The target was aspartate-semialdehyde dehydrogenase from Alphaproteobacteria. Its binding site consisted of an exposed strand edge, the acidic loops on either side, and a neighbouring helix, with a pair of basic residues nearby.

Target sequence: MISHRILSGLACALLLISCQQATGDDPGGQGAANSEDGSADPASQLRLRPDGLEVTGAEGIYLAFDSPRETVERELARVLGPIADRSRNAECGAGTVDSTRFPGGLTVNFQAGRLKGWVLKDPGGSTNEIATDKGIGLGSDEGALDKAYSVEAMESTLGDEFVTDQGISGFLTGQEGSRKVEALYSGTTCFVR

The starting minibinder, 93 residues long: MSAPYDLADAEPITLEELEEILEERRFKDPADREAFARLLARIKEHLAGLDDGAELYRQVRFPDGHPPPLMIRRANGSYEIYPLVAFDDSFLQ

Predicted complex (target, then binder):
């Protein structure tokens, strides 16, 4: 990749001002263990975003809403594994929606060949690691969710539905005091309400 | 691999230049213009939340006639690639 001219030595110079003193180097072995509640970081293959999906890595790919279906399906299949199912719902409240499901519980929704939404639920036996930028994924404790985001409960006939201050929504399951994230979603969905 | 995304074939662009494209250029499909407008709004919001030093690029060449992506290079050296909606070829020429 071209990195040396675009790296903009200027940005690196700014960082040098403060980094010189912080070295020491604390070989952090223990810090990583403390993130098991929201275990997104370096192991997350796919980051959930309110306006799309991000394939992580040094050359991350941001599959923003309105991205072309062919590109979205190709990139997701590369990181999550082969497409598990495709379907079409002509009676979705948002109109006709085409959906593609991947291992790990991710479904992406298209209208007219463009990405419009995603839903994460029902992970099955997959080991795919899919989480928000703050480490919230399926099975995260409500306490971890509340630390990561400002969360507002929604009136819902579908369950314990919430929305975060970043625009990702979802459902909690379980007993008060010990609820966990059961599903996350953003954009167009075909929930029957 | 994601073969079509290559900074060697990209050049810097500004939000103002993208807004001019939105206002002045012809799109094959009006839905593509609307999708570009929505993407541009998302990029503006995202850039406002990033640290100084993020740079916006457009891909100059993109095989297969698919729309060229926009790219954000972050100050830490990583990139975000936005595979955009289809423009007609005149968007980049």
């Amino acid at each position: 990749m071209i990195s040396h001219r675009i790296l903009s030595g200027l940005a690196c110079a700014l960082l040098l001002i403060s980094c010189q003193q912080a070295t020491g180097d604390d070989p952090g072995g223990q810090g990583a263990a403390n993130s098991e509640d929201g275990s997104a970081d370096p192991a997350s293959q796919l980051r959930l975003r309110p306006d799309g999906l991000e394939v992580t890595g040094a050359e991350g790919i941001y599959l923003a809403f309105d991205s072309p279906r062919e590109t979205v399906e190709r990139e997701l299949a590369r990181v999550l594994g082969p497409i598990a199912d495709r379907s079409r719902n002509a009676e979705c409240g948002a109109g006709t929606v085409d959906s593609t499901r991947f291992p790990g519980g991710l479904t992406v929704n298209f209208q007219a060949g463009r990405l419009k939404g995603w839903v994460l639920k029902d992970p099955g036996g997959s080991t795919n690691e899919i989480a928000t930028d703050k480490g919230i994924g399926l099975g995260s404790d409500e306490g971890a969710l509340d630390k990561a985001y400002s969360v507002e409960a929604m009136e819902s006939t579908l369950g314990d539905e919430f929305v975060t201050d970043q625009g990702i929504s979802g459902f909690l399951t379980g007993q008060e005091g010990s609820r966990k994230v059961e599903a996350l979603y953003s954009g167009t969905t075909c929930f029957v309400r | 691999m994601s073969a079509p995304y290559d900074l060697a074939d990209a050049e810097p662009i500004t939000l103002e230049e993208l807004e001019e494209i939105l206002e002045e250029r012809r799109f094959k499909d009006p839905a593509d213009r609307e999708a570009f407008a929505r993407l541009l709004a998302r990029i503006k919001e995202h850039l406002a939340g990033l640290d100084d030093g993020a740079e916006l690029y457009r891909q100059v060449r993109f095989p297969d006639g698919h729309p060229p992506p926009l790219m954000i290079r972050r100050a830490n050296g990583s990139y975000e690639i936005y595979p955009l909606v289809a423009f007609d070829d005149s968007f980049l020429q």

Every structure and binding change described here came from computational prediction, and none was measured experimentally.

At the start, the binder's fourth strand paired with the backbone of target G60 and Y62. Its second helix supplied salt bridges, from R38 and R42 to target D66 and from D32 to target R114. Each round was made on the best design so far, the incumbent, and compared with it.

## Round 1: the N-terminus

The edit was M to D at position 1, where the methionine had no lasting contact with the target. Predicted affinity decreased, and the starting design stayed. The variant could not be placed reliably. Extra negative charge may be unwelcome near an acidic site, but the contacts offered no explanation.

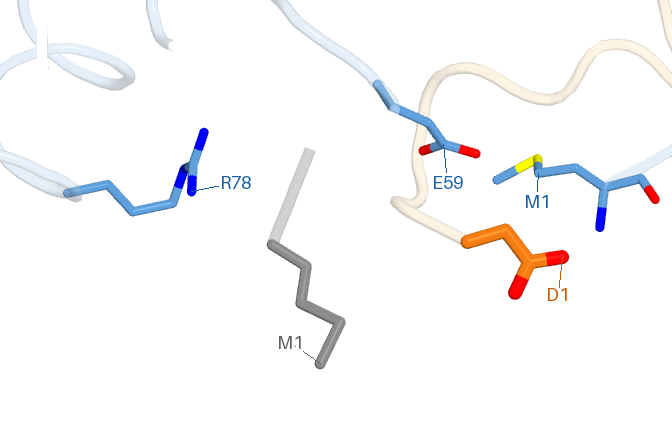
M to D at position 1, overlaid on the earlier pose, with the old side chain in gray, the new one in orange and target M1, E59 and R78 in blue. These views use one predicted model apiece and draw its polar contacts as dashes; the text goes by what most predictions agree on, which may be fewer bonds.

## Round 2: position 79

Y to L at position 79 changed a fourth-strand residue that shared a backbone hydrogen bond with target G60. This variant was predicted to bind better and became the incumbent. Leucine kept that bond and rested against target E59. The pose shifted, bringing binder L39 onto target D66 and parting binder E80 from the like-charged target E54. Both the packing and the reduced repulsion may have helped.

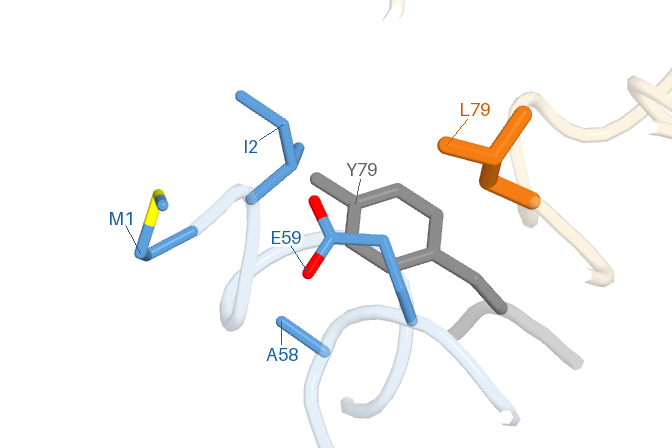
Y to L at position 79, with target M1, I2, A58 and E59.

## Round 3: position 39

In the second helix, L to Q at position 39 replaced a leucine lying against target A64 and D66. Predicted affinity increased, and the edit was kept. Glutamine retained only the D66 contact, while a shift in pose brought binder A35 against that aspartate too. A polar amide is probably a better neighbour for a carboxylate than a hydrocarbon is.

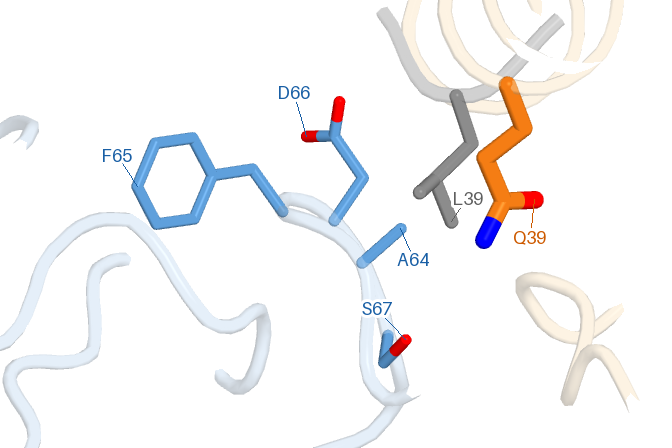
L to Q at position 39, beside target A64, F65, D66 and S67.

## Round 4: position 78

Next came S to R at position 78, a fourth-strand serine with no consistent target partner. The result was expected to be a stronger binder and took over as incumbent. Arginine formed a salt bridge with target E54 and a hydrogen bond to the backbone of target G57, so its reach and charge were the likely advantage. As the pose adjusted, binder Y5 met target E75 and binder P83 left target I61.

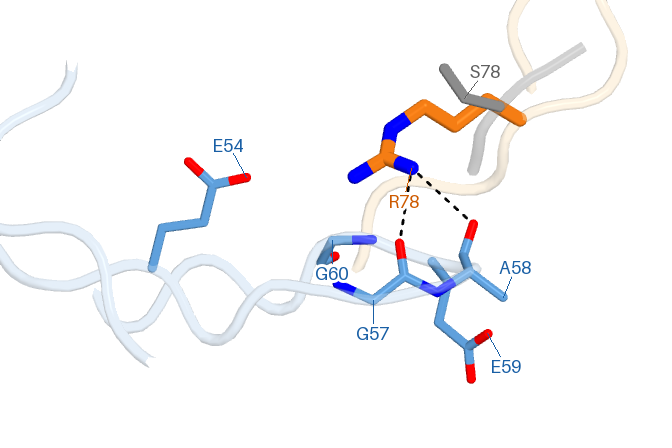
S to R at position 78, with target E54 and G57 through G60.

## Round 5: position 84

L to G at position 84 removed a loop side chain that only grazed target P68. The design was predicted to bind better, and glycine was carried forward. It made only glancing contact with target P68 and R114, but the binder's second helix settled differently. A35 moved from target D66 to R114, Q39 hydrogen-bonded to the D66 backbone, and R38 leaned on D66 and away from the positive R114. A more flexible loop may have allowed this rearrangement.

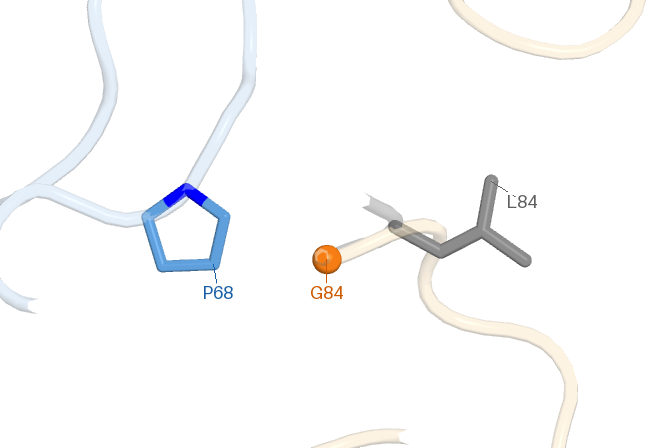
L to G at position 84, near target P68.

## Round 6: position 81

I to V at position 81 shortened a central residue of the paired strand. The isoleucine nestled against target E59 and I61, with backbone hydrogen bonds to target G60 and Y62. Predicted affinity decreased sharply, so isoleucine stayed. No dependable binding arrangement emerged for valine. Because valine suits strands well, lost packing seems a likelier cause than backbone preference.

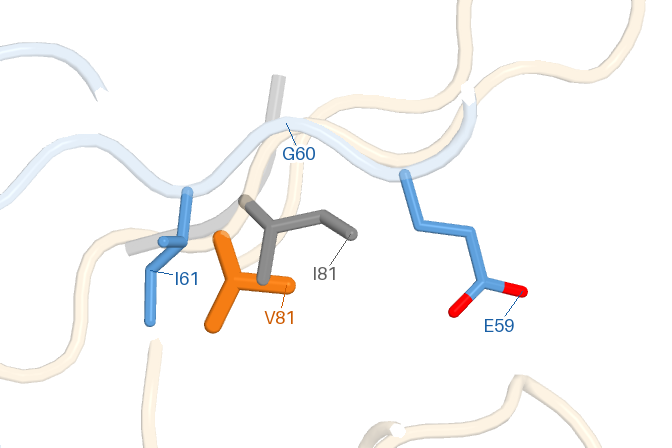
I to V at position 81, with target E59, G60 and I61.

## Round 7: position 81

I to A at position 81 cut the side chain touching target E59 and I61 down to a methyl group. This design was expected to be a much weaker binder and was set aside. Its placement was uncertain, suggesting that backbone pairing needs side-chain support here.

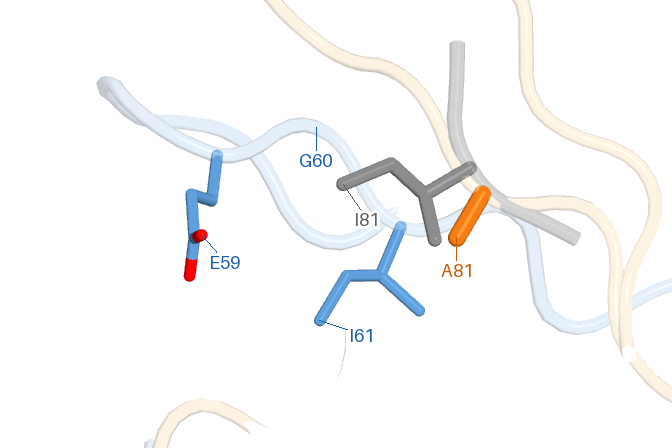
I to A at position 81, beside target E59, G60 and I61.

## Round 8: position 81

I to H at position 81 offered those same target residues a flat, polar ring. The variant was predicted to bind far worse, and the incumbent stood. The prediction found no convincing pose. Bulk alone apparently could not replace isoleucine's shape and hydrophobicity.

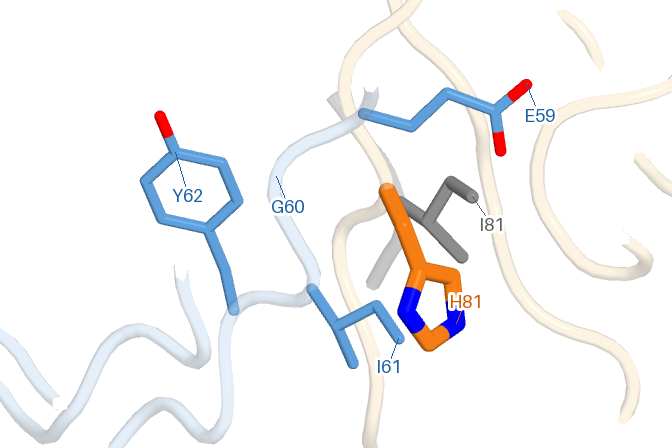
I to H at position 81, overlaid on the earlier pose, with target E59 through Y62.

## Round 9: position 76

N to Y at position 76 altered the loop leading into the fourth strand, where asparagine made no persistent target contact. A large decrease in predicted affinity followed, and the edit was dropped. The binder had no well-defined placement, and no lost contact of N76 accounted for that. Asparagine often supports tight turns, so tyrosine may have disturbed the approach to the strand.

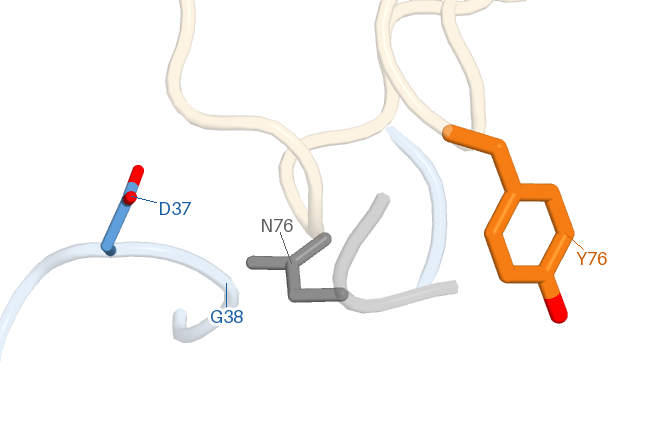
N to Y at position 76, overlaid on the earlier pose, with target D37 and G38.

## Round 10: position 79

L to P at position 79 replaced the leucine that touched target E59 and paired with the backbone of target G60. The design was expected to be a far weaker binder, so leucine remained. The complex could not be modelled with confidence. Proline lacks an amide hydrogen and restricts the backbone, which probably disrupted a pairing that both tyrosine and leucine allowed.

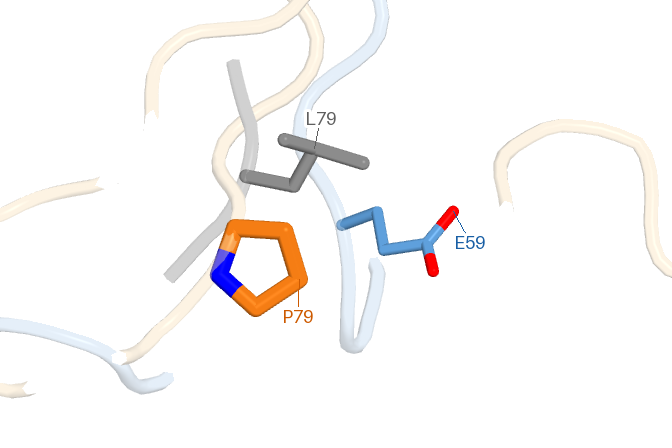
L to P at position 79, overlaid on the earlier pose, beside target E59.

## Round 11: positions 4 and 85

Two loop edits came together, P to R at position 4 and V to W at position 85. Neither old residue engaged the target consistently in the incumbent. Predicted affinity increased, and both were kept. Neither new residue found a stable partner, and binder Q39 lost its contacts with target D66. The contacts therefore left the gain unexplained, and neither edit can be credited alone.

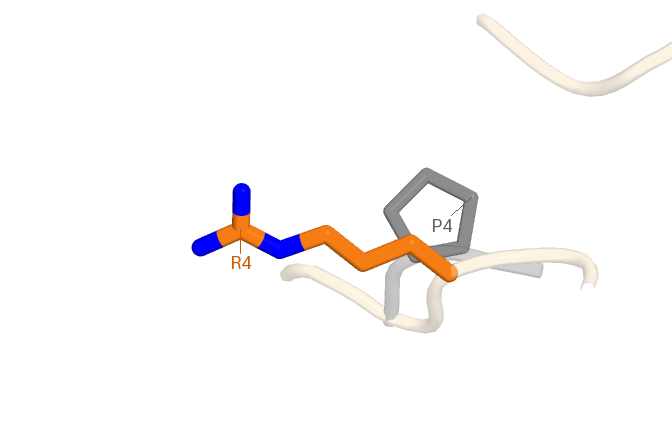
P to R at position 4, with no target residue close enough to draw.

## Round 12: positions 42 and 81

R to F at position 42 was combined with I to R at position 81. Binder R42 had lain against target F65, hydrogen-bonded to its backbone and formed a salt bridge with target D66, while I81 engaged target E59 through Y62. The pair was predicted to bind much worse and was discarded. The binder adopted a different pose, with F42 against target R49, E54 and Y62, and R81 merely brushing target A58 through G60. Both anchors were lost, though their shares in the outcome could not be separated.

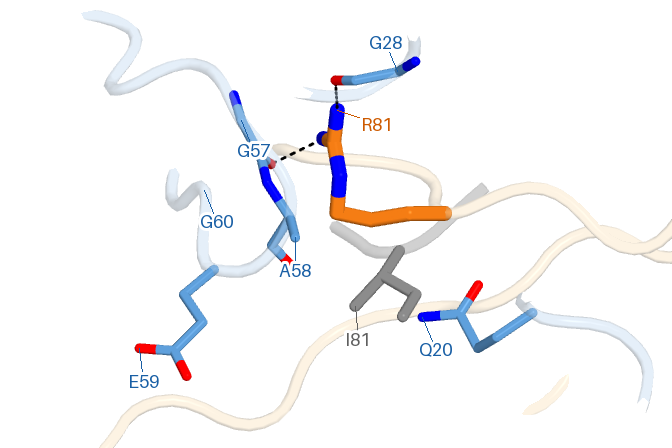
I to R at position 81, with the old binder overlaid on the new pose, near target Q20, G28 and G57 through G60.

## Round 13: position 5

Y to F at position 5 took the hydroxyl from a loop tyrosine that touched target I61 and E75 and hydrogen-bonded to the latter. Predicted affinity decreased, and tyrosine was retained. Phenylalanine held onto I61 alone. Among other adjustments, binder R4 formed a salt bridge with target E75 but approached binder-side or target-side positive charge only at the target's R78, and binder L79 left target E59. The new bridge apparently did not repay the lost hydrogen bond and packing.

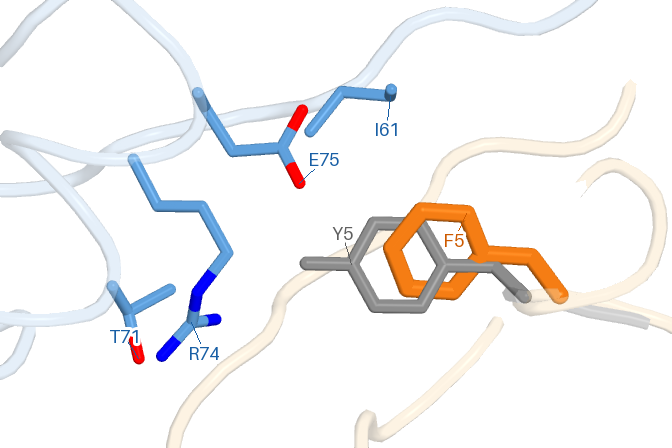
Y to F at position 5, with target I61, T71, R74 and E75.

## Round 14: positions 5 and 83

Y to F at position 5 was then paired with P to R at position 83. The tyrosine had contacted target I61 and E75, and the fourth-strand proline sat against target I61 and T71. This variant was expected to be a much weaker binder, and neither edit was kept. Its pose was unresolved. The drop exceeded that for phenylalanine alone, implicating the arginine, which may have been too large for the space or repelled by target R74.

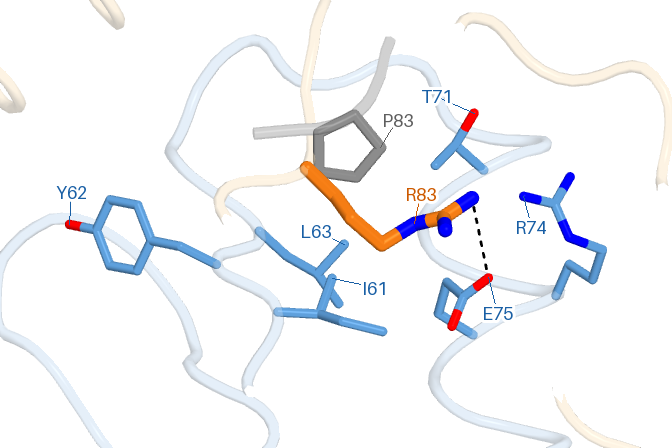
P to R at position 83, with target I61, Y62, L63, T71, R74 and E75.

## Round 15: position 35

A to E at position 35 changed a second-helix alanine resting on target R114. Predicted affinity decreased steeply, leaving the incumbent in place. No trustworthy pose was obtained. Although glutamate could in principle pair with R114, it may instead have crowded the interface and repelled nearby target D66.

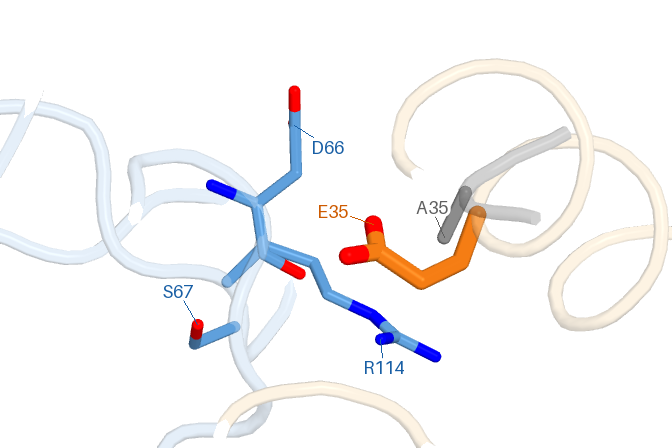
A to E at position 35, overlaid on the earlier pose, with target D66, S67 and R114.

## Round 16: position 42

R to Y at position 42 replaced the arginine that held target F65 and D66. The design was predicted to bind far worse, and arginine stayed. Tyrosine lay against target D51 and A64, with neither the salt bridge nor the backbone hydrogen bond, and binder L79 lost touch with target E59. Aromatic packing seems a poor substitute for those polar interactions.

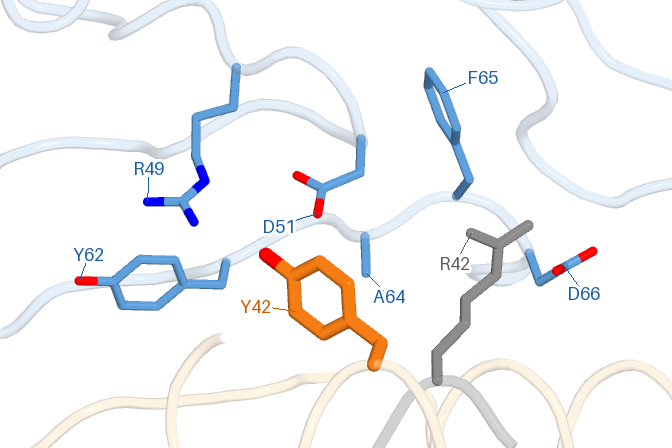
R to Y at position 42, with target R49, D51, Y62 and A64 through D66.

## The best design and what the target favors

The round 11 design ranked highest: MSARYDLADAEPITLEELEEILEERRFKDPADREAFARQLARIKEHLAGLDDGAELYRQVRFPDGHPPPLMIRRANGRLEIYPGWAFDDSFLQ

It carried R4, Q39, R78, L79, G84 and W85. It was predicted to bind far better than the start, with a confidently modelled interface.

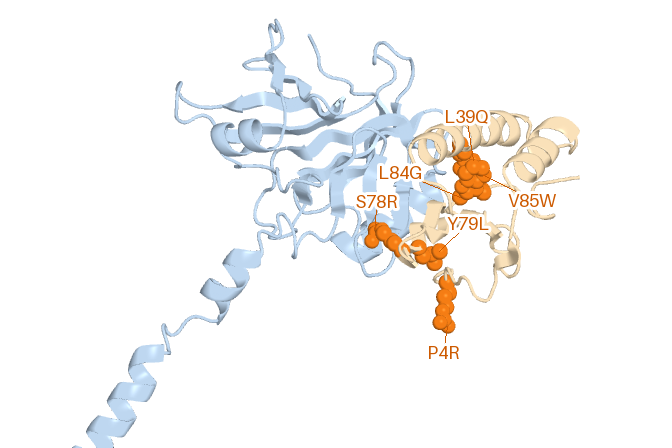
The whole final complex, with the target in pale blue, the binder in pale orange and side chains that differ from the start as orange spheres.

The predictions favor a binder strand paired with target G60 and Y62, with leucine at position 79 and, above all, isoleucine at 81 against target E59 and I61. Around that strand, they favor arginine at 78 for target E54, compact proline at 83, and tyrosine at 5, whose hydroxyl reaches target E75. On the binder's helix, R38 and R42 engage target D66, while D32 and a small residue at 35 face target R114. Glutamine at 39 and glycine at 84 are both preferred to leucine.

The predictions argue against shorter or polar side chains at binder position 81, proline at 79, an aromatic ring at 42, glutamate at 35 and probably arginine at 83. They also disfavor aspartate at 1 and tyrosine at 76, so even positions without steady target contacts cannot be assumed free to change.